The starting design is a 79-residue minibinder that lays its first helix, with the loops on either side, against a STAS-like domain-containing protein from Eubacteriales. All structures here are models, so every effect on binding is a prediction, not a measurement.

Target sequence: MNRVTLKFNNTLTNLAGAEFGKEIYEEQVKGKLDLNKKFEIQFPDQVKIVASSFVNSFFADIVREIGLKGLEDRLVIISNNSKLHDSIIKKLQ

Starting design: MSFEIKDNLSESEVQGRLDDIEEILEEEDIFNEKGLTKLLEDFLKKAKKLQAVAKKNGYSYGIQEKVQKIINKIEKKLS

Predicted starting complex, target first:
């Protein structure tokens, strides 16, 4: 299985901040995914919105490694919020 | 910035926090009524703290005007 499940305080409904995005990537994602295949990132059910500041910092190293097209082609967002995937992709453009 | 507002934020950090608040408020439709109320109450607290930091440090008029506009917008939505 090529998936990471992100963990946050249960009260966090919005994710924002470049510092926070980098921290979560480094602590919970870095080195745990095979980026040459489709990979899944699961957000907890309470997360409704992810701001551009978080998105850009969280995905920065992945985009550096496989490019924006590679990320767009391989990333699967698992979330209760059906719009989260498209929202994230849009914020990376 | 899913966390508390520090008293020693720089001018650029205050700007970034205000930008984040504005962005999330533009996407508020995703929240139900109870969730939106909680978001607005949290953001009002954060925005007022950002205002205090900007006033204490004498940051630019543009930042002080922006934070006041954000506070007014949130208060109107809560009223």
């Amino acid at each position: 299985m090529n998936r990471v499940t992100l963990k946050f305080n249960n009260t966090l409904t919005n994710l924002a901040g470049a510092e926070f995005g980098k921290e979560i990537y480094e602590e919970q994602v870095k080195g745990k995914l095979d980026l040459n295949k489709k990979f899944e990132i699961q957000f907890p059910d309470q997360v409704k919105i992810v701001a551009s500041s978080f998105v850009n910092s969280f995905f920065a190293d992945i985009v550096r490694e496989i490019g924006l097209k590679g990320l767009e082609d391989r990333l699967v967002i698992i979330s209760n919020n059906s719009k989260l995937h498209d929202s994230i992709i849009k914020k990376l453009q | 910035m899913s966390f508390e507002i520090k008293d020693n934020l720089s001018e650029s950090e205050v700007q970034g926090r205000l930008d984040d608040i504005e962005e999330i408020l533009e996407e508020e439709d995703i929240f139900n009524e109870k969730g939106l109320t909680k978001l607005l109450e949290d953001f009002l607290k954060k925005a007022k703290k950002l205002q205090a930091v900007a006033k204490k440090n004498g940051y630019s008029y543009g930042i002080q005007e922006k934070v006041q506009k954000i506070i007014n917008k949130i208060e109107k939505k809560l009223s």

Midway along that helix, binder Asp20 packs against target Ala16 and hydrogen-bonds to Ser53. Binder Glu23 rests against target Ala51 and Ser52, hydrogen-bonds to the side chain and backbone of Ser52, and forms a salt bridge with Lys91. Further along, the binder's Ile24, Glu27, Ile30 and Phe31 gather around target Ile49. Toward the other end, binder Arg17 pairs with target Glu19, and binder Ser2 meets target Leu12, Asn14 and Phe20.

Problem: The starting design is the first parent sequence. What does S2M/E27I do to it?

Solution: The mutant ranks lower. Binder Met2 lies against target Asn14 and Ala16, giving up serine's contacts with Leu12 and Phe20 and its hydrogen bond to the Asn14 backbone. Binder Ile27 still meets target Ile49 but has no charge to pair with Lys91. Binder Ile30 and Phe31 also lose packing. Either mutation could be responsible.

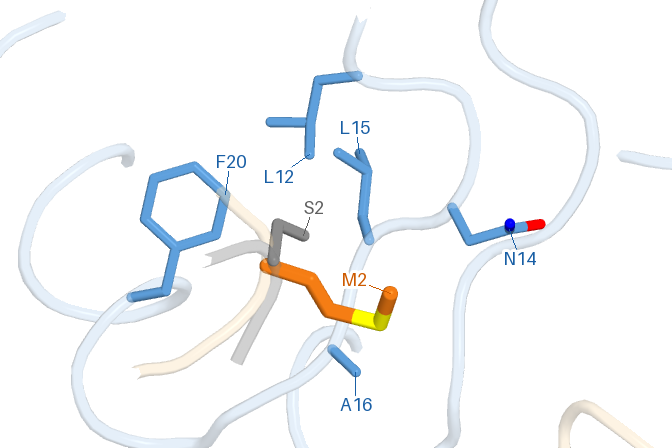
S2M beside target Leu12, Asn14, Ala16 and Phe20, with the old side chain gray, the new one orange and the target's residues blue. The close-ups each come from a single predicted structure, whose polar contacts are dashed; only those that persist from model to model count as bonds in the text.

Problem: How does M1Q, at the binder's N-terminus, compare?

Solution: It is predicted to be harmless, and the parent sequence stays. Binder Met1 only grazes target Ala16 and Gln1 makes no lasting contact, so there seems little to lose.

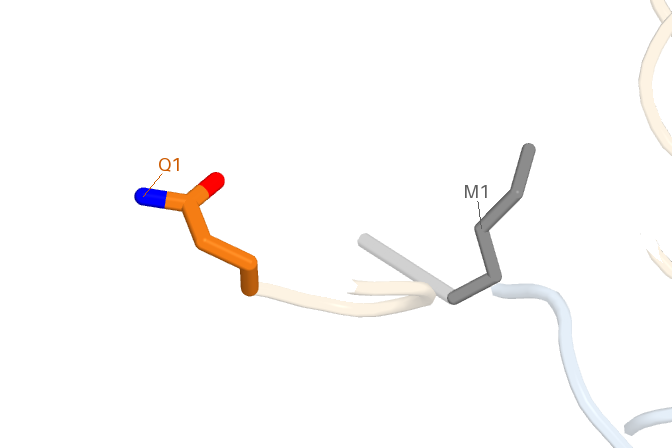
M1Q, with the old binder laid onto the new pose and no target residue near enough to draw.

Problem: What follows from F3A/E23F, in the opening loop and first helix?

Solution: This pair is predicted to be severely damaging, and the mutant has no reliable placement. Binder Phe3 has no stable target contact in the parent sequence. A phenylalanine at 23, however, cannot reproduce glutamate's bonds to target Ser52 and Lys91, making it the likelier cause.

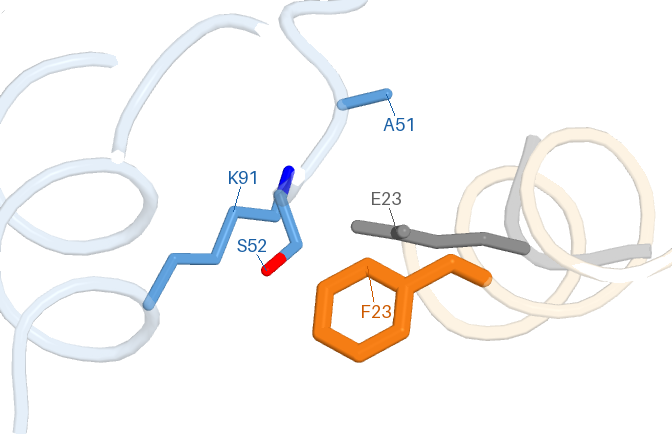
E23F with target Ala51, Ser52 and Lys91.

Problem: What about E23D, which keeps the charge and shortens the side chain?

Solution: It ranks far lower, with no dependable binding mode. Aspartate is one methylene shorter, and presumably cannot reach target Ser52 and Lys91 together. Negative charge alone does not suffice here.

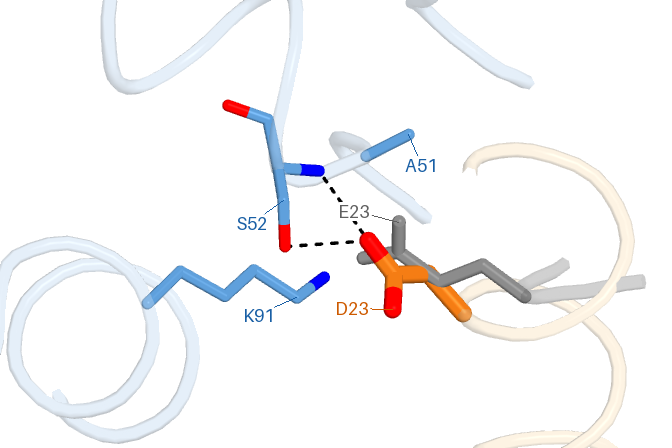
E23D with target Ala51, Ser52 and Lys91.

Problem: D20N swaps an acid in the first helix for its amide. How does it fare?

Solution: The mutation is predicted to be very harmful, leaving the binder's position uncertain. Asparagine is about the size of aspartate but neutral, and it replaces an accepting oxygen with a donor group. The hydrogen bond to target Ser53 probably depends on the carboxylate.

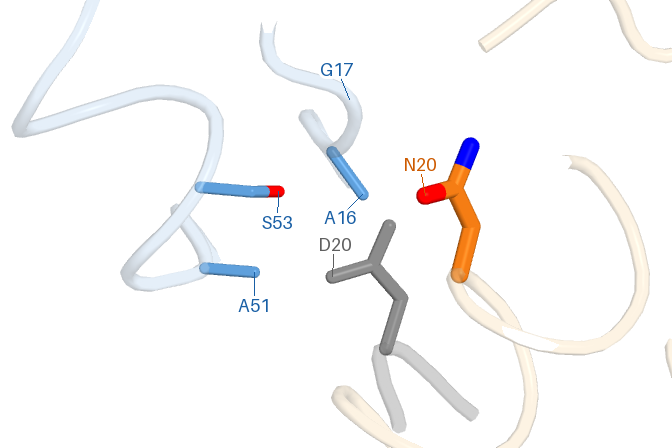
D20N with target Ala16, Gly17, Ala51 and Ser53.

Problem: What does M1S do at the N-terminus?

Solution: This mutant ranks higher and becomes the parent sequence. Binder Ser1 brushes target Leu12 and Asn14, where methionine brushed Ala16. Such faint contacts do not explain the gain.

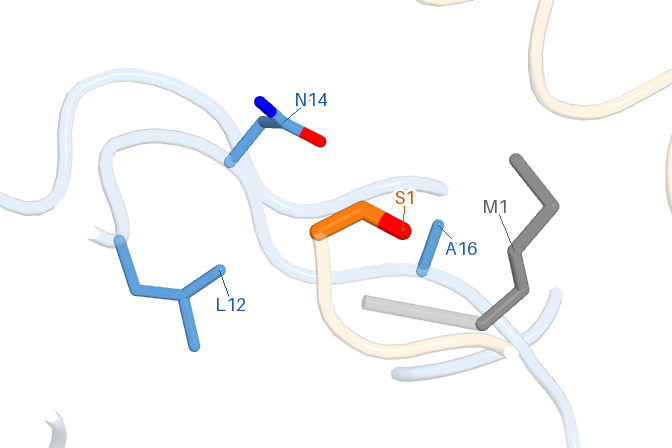
M1S near target Leu12, Asn14 and Ala16, with the old binder laid onto the new pose.

Problem: How does the first helix take G16I/I24V?

Solution: The mutant ranks far lower. Binder Ile24 packs against target Asn14, Ile49 and Ala51, while the smaller valine keeps only Ile49. Neither glycine nor isoleucine at binder position 16 holds a target contact, though the added bulk could disturb how the helix sits. The two effects cannot be separated here.

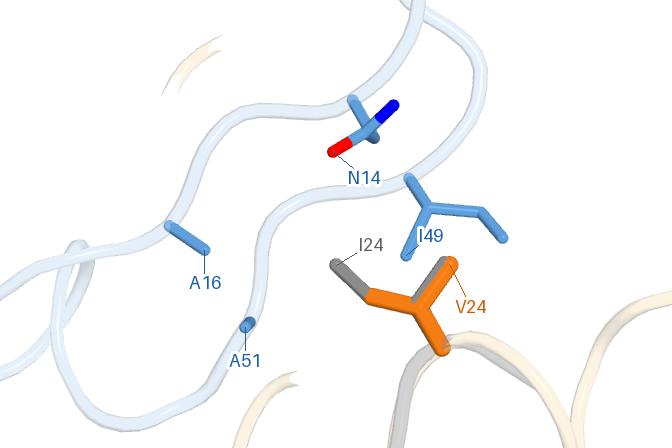
I24V with target Asn14, Ala16, Ile49 and Ala51.

Problem: And if the combination is D20N/I24V?

Solution: It is predicted to be strongly damaging, and no convincing complex emerges. In this parent sequence, binder Asp20 hydrogen-bonds to the backbone of target Gly17 as well as to Ser53. D20N has a large cost alone, so this result says little about valine.

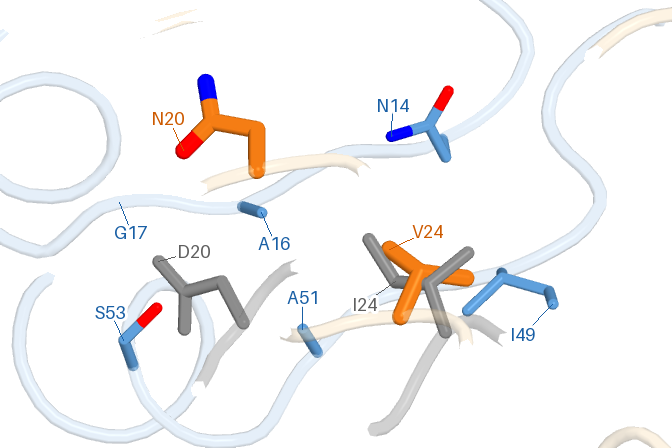
D20N/I24V with target Asn14, Ala16, Gly17, Ile49, Ala51 and Ser53.

Problem: What happens with E27S/F31L, in the first helix and the loop after it?

Solution: The pair is predicted to be harmful. Binder Ser27 keeps target Ile49 but loses the salt bridge to Lys91. Binder Leu31 holds none of the contacts that the broad phenylalanine ring makes with target Thr13, Lys48 and Ile49. Binder Ile24 and Ile30 lose some packing too, although Ser2 gains target Leu15. Both mutants lacking Glu27 rank lower, which suggests its charge matters, but neither isolates it.

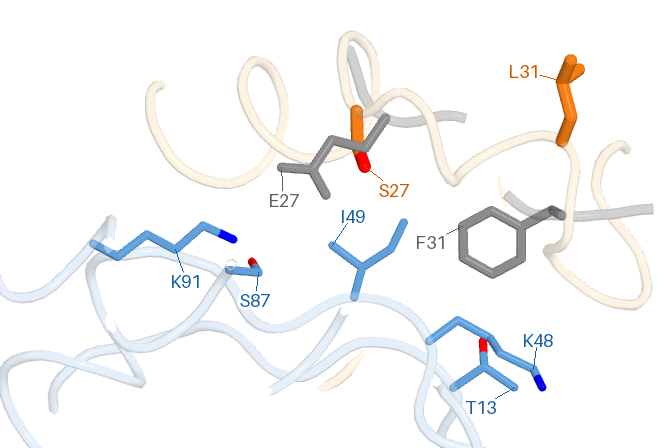
E27S/F31L with target Thr13, Lys48, Ile49, Ser87 and Lys91.

Problem: Where does K6P/T37R, in the opening loop and second helix, leave the design?

Solution: It is predicted to be tolerated, ranking about level, and is not carried forward. Neither position holds a target contact before or after, which may be why such different side chains fit. Binder Ser2 picks up target Leu15 without evident benefit.

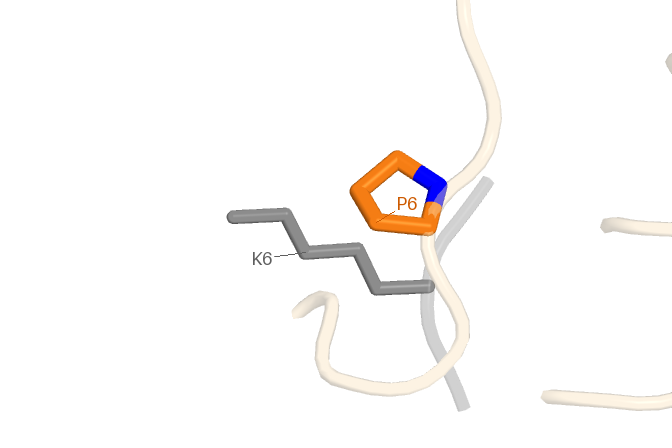
K6P, with no target residue near enough to draw.

Problem: E23D/I24V shortens two neighboring side chains. What is the result?

Solution: The mutant ranks far lower and finds no trustworthy position. As with E23D alone, the shorter acid probably misses target Ser52 and Lys91, masking any effect of Val24.

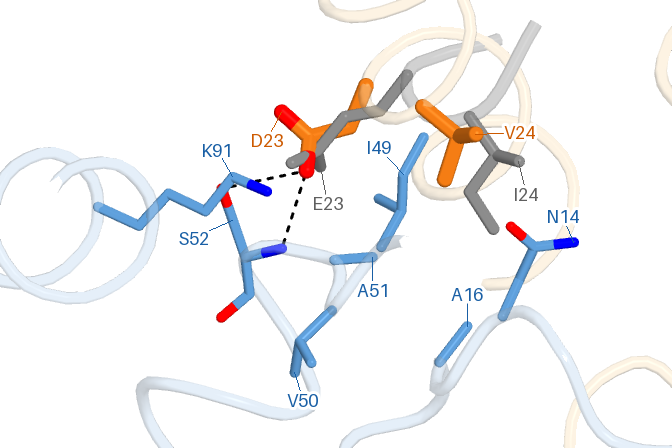
E23D/I24V with target Asn14, Ile49, Ala51, Ser52 and Lys91.

Problem: What does E13R/E23I, in the first helix, bring?

Solution: A very harmful effect is predicted, with the docking unresolved. Binder Glu13 lies near the like charge of target Glu19, so arginine could in principle relieve a repulsion. But isoleucine at 23 offers neither hydrogen bonds to target Ser52 nor a charge for Lys91, which would likely hide any benefit.

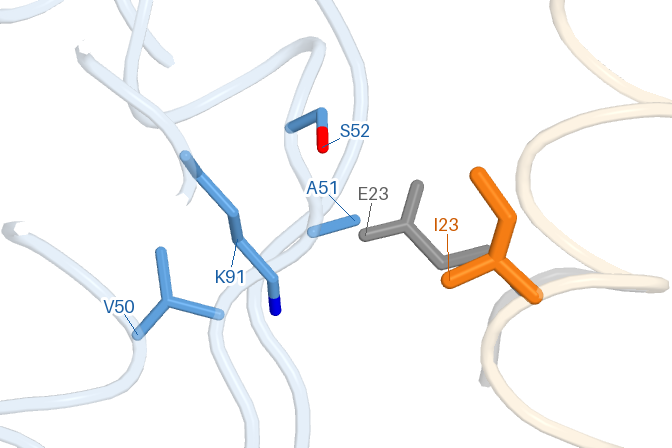
E23I with target Val50, Ala51, Ser52 and Lys91, the mutant laid onto the earlier design's pose.

Problem: How does D20L/I30M, also in the first helix, compare?

Solution: It ranks far lower, and its placement is unreliable. Leucine's side chain cannot accept the hydrogen bonds that binder Asp20 takes from target Gly17 and Ser53, a loss consistent with D20N. Whether methionine could replace binder Ile30 against target Lys48 and Ile49 remains unknown.

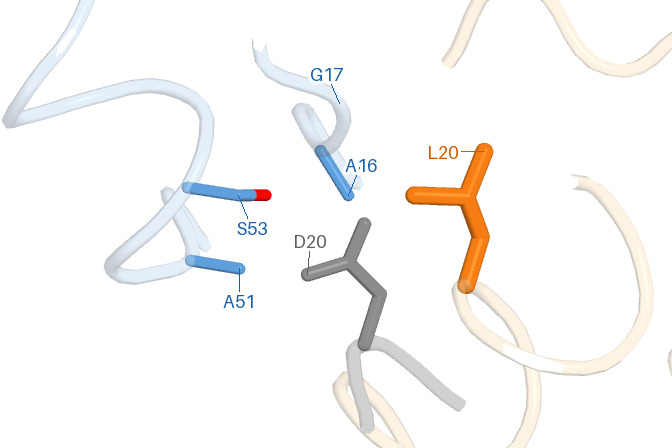
D20L with target Ala16, Gly17, Ala51 and Ser53.

Problem: F3L/L39V trims hydrophobic side chains in the opening loop and second helix. What follows?

Solution: The pair is predicted to be advantageous and joins the parent sequence. Binder Leu3 packs against target Ala16, as Phe3 does in the preceding design. Binder Val39 lightly touches target Thr13 and Asn14, where leucine touches only Asn14. These small differences neither explain the gain nor show which mutation supplies it.

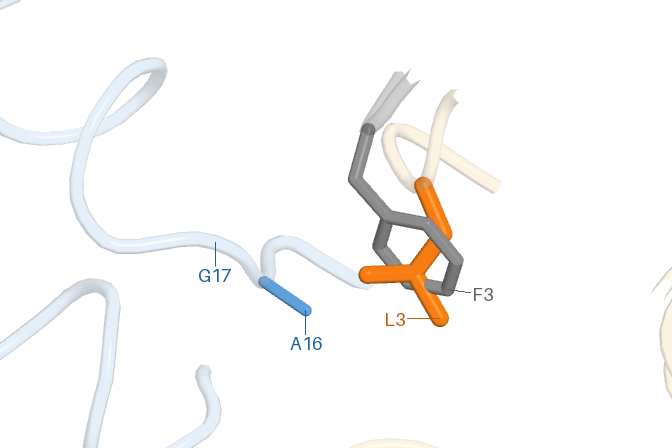
F3L with target Ala16 and Gly17.

Problem: What does E23D/K38S do to this parent sequence?

Solution: The prediction is that it is severely damaging, with no settled complex. Binder Lys38, in the second helix, has no lasting target contact, so the shortened reach toward target Ser52 and Lys91 is again the probable cause.

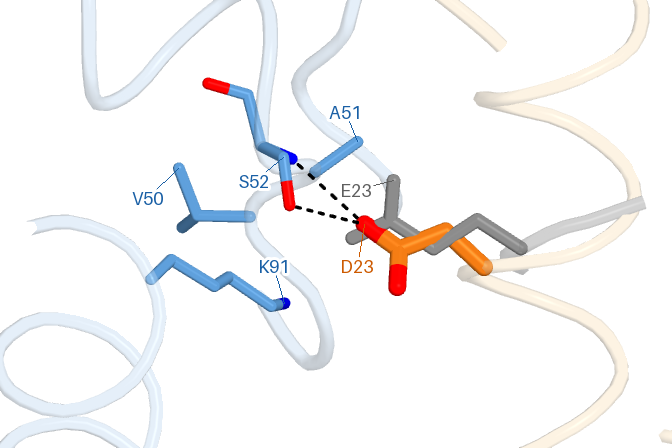
E23D with target Val50, Ala51, Ser52 and Lys91.

Problem: How does the first helix respond to I24V/I30E?

Solution: This mutant ranks higher and is the new parent sequence. Binder Val24 keeps both contacts that isoleucine has in this background, target Asn14 and Ile49. Binder position 30 shifts its packing from target Lys48 to Ile49, and binder Phe31 regains target Thr13. Glutamate might suit the positive charge of nearby Lys48, but no salt bridge appears, and neither mutation can be credited alone. Since valine fits here, G16I becomes the stronger suspect in G16I/I24V.

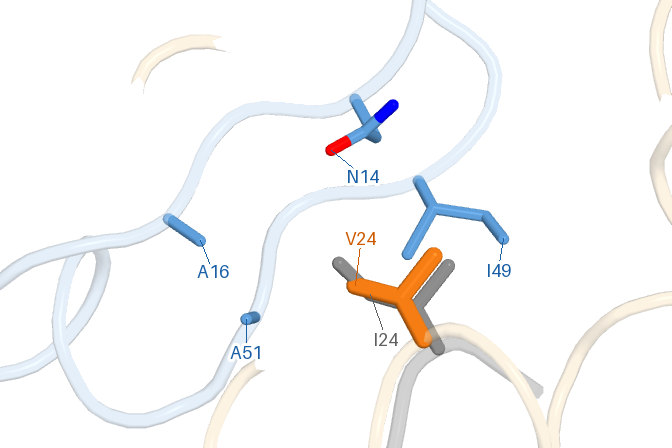
I24V with target Asn14, Ala16, Ile49 and Ala51.

Problem: With those mutations in place, what does E23D do?

Solution: It ranks far lower, again without a credible binding mode. The changes elsewhere apparently do not compensate for disturbing glutamate's bonds to target Ser52 and Lys91.

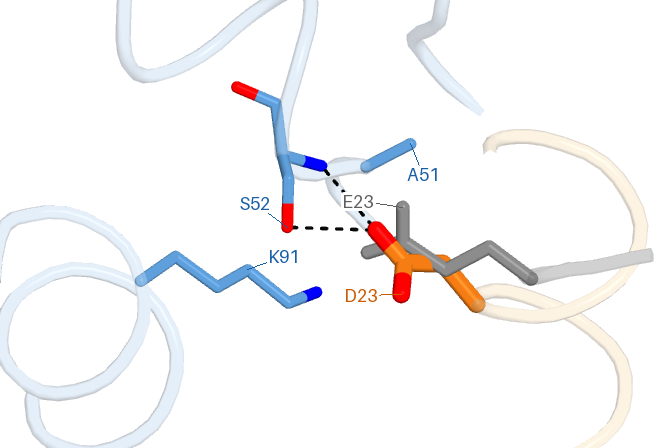
E23D with target Ala51, Ser52 and Lys91.

The best design carries M1S/F3L/I24V/I30E/L39V. It ranks far higher than the start, and its interface is predicted with confidence.

Final design: SSLEIKDNLSESEVQGRLDDIEEVLEEEDEFNEKGLTKVLEDFLKKAKKLQAVAKKNGYSYGIQEKVQKIINKIEKKLS

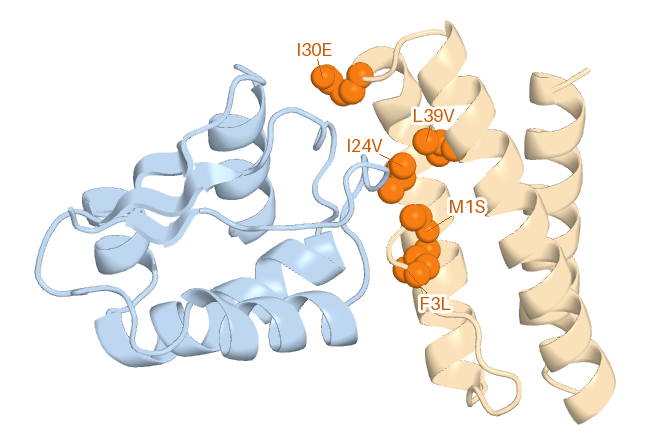
The whole final complex, with the target pale blue, the binder pale orange and the side chains that differ from the start as orange spheres.

Above all, the predictions favor two acids on the binder's first helix: aspartate at 20 for target Ser53 and the Gly17 backbone, and glutamate at 23 to span target Ser52 and Lys91. Every mutant that alters either ranks far lower, so avoid even the conservative D20N and E23D, as well as hydrophobic replacements.

Around target Ile49, the models favor valine or isoleucine at binder position 24, a glutamate at 27 that also pairs with Lys91, and a phenylalanine at 31 that also covers Thr13 and Lys48. Glutamate at 30 does well alongside Val24. Binder Ser2 appears to suit the target's Leu12 and Phe20, while Arg17 keeps its untested salt bridge to target Glu19. The evidence for keeping Ser2, Glu27 and Phe31, and for avoiding bulk at binder position 16, comes only from paired mutations. At the margins, the predictions favor the smaller Ser1 and the Leu3/Val39 pair, for reasons the contacts leave open.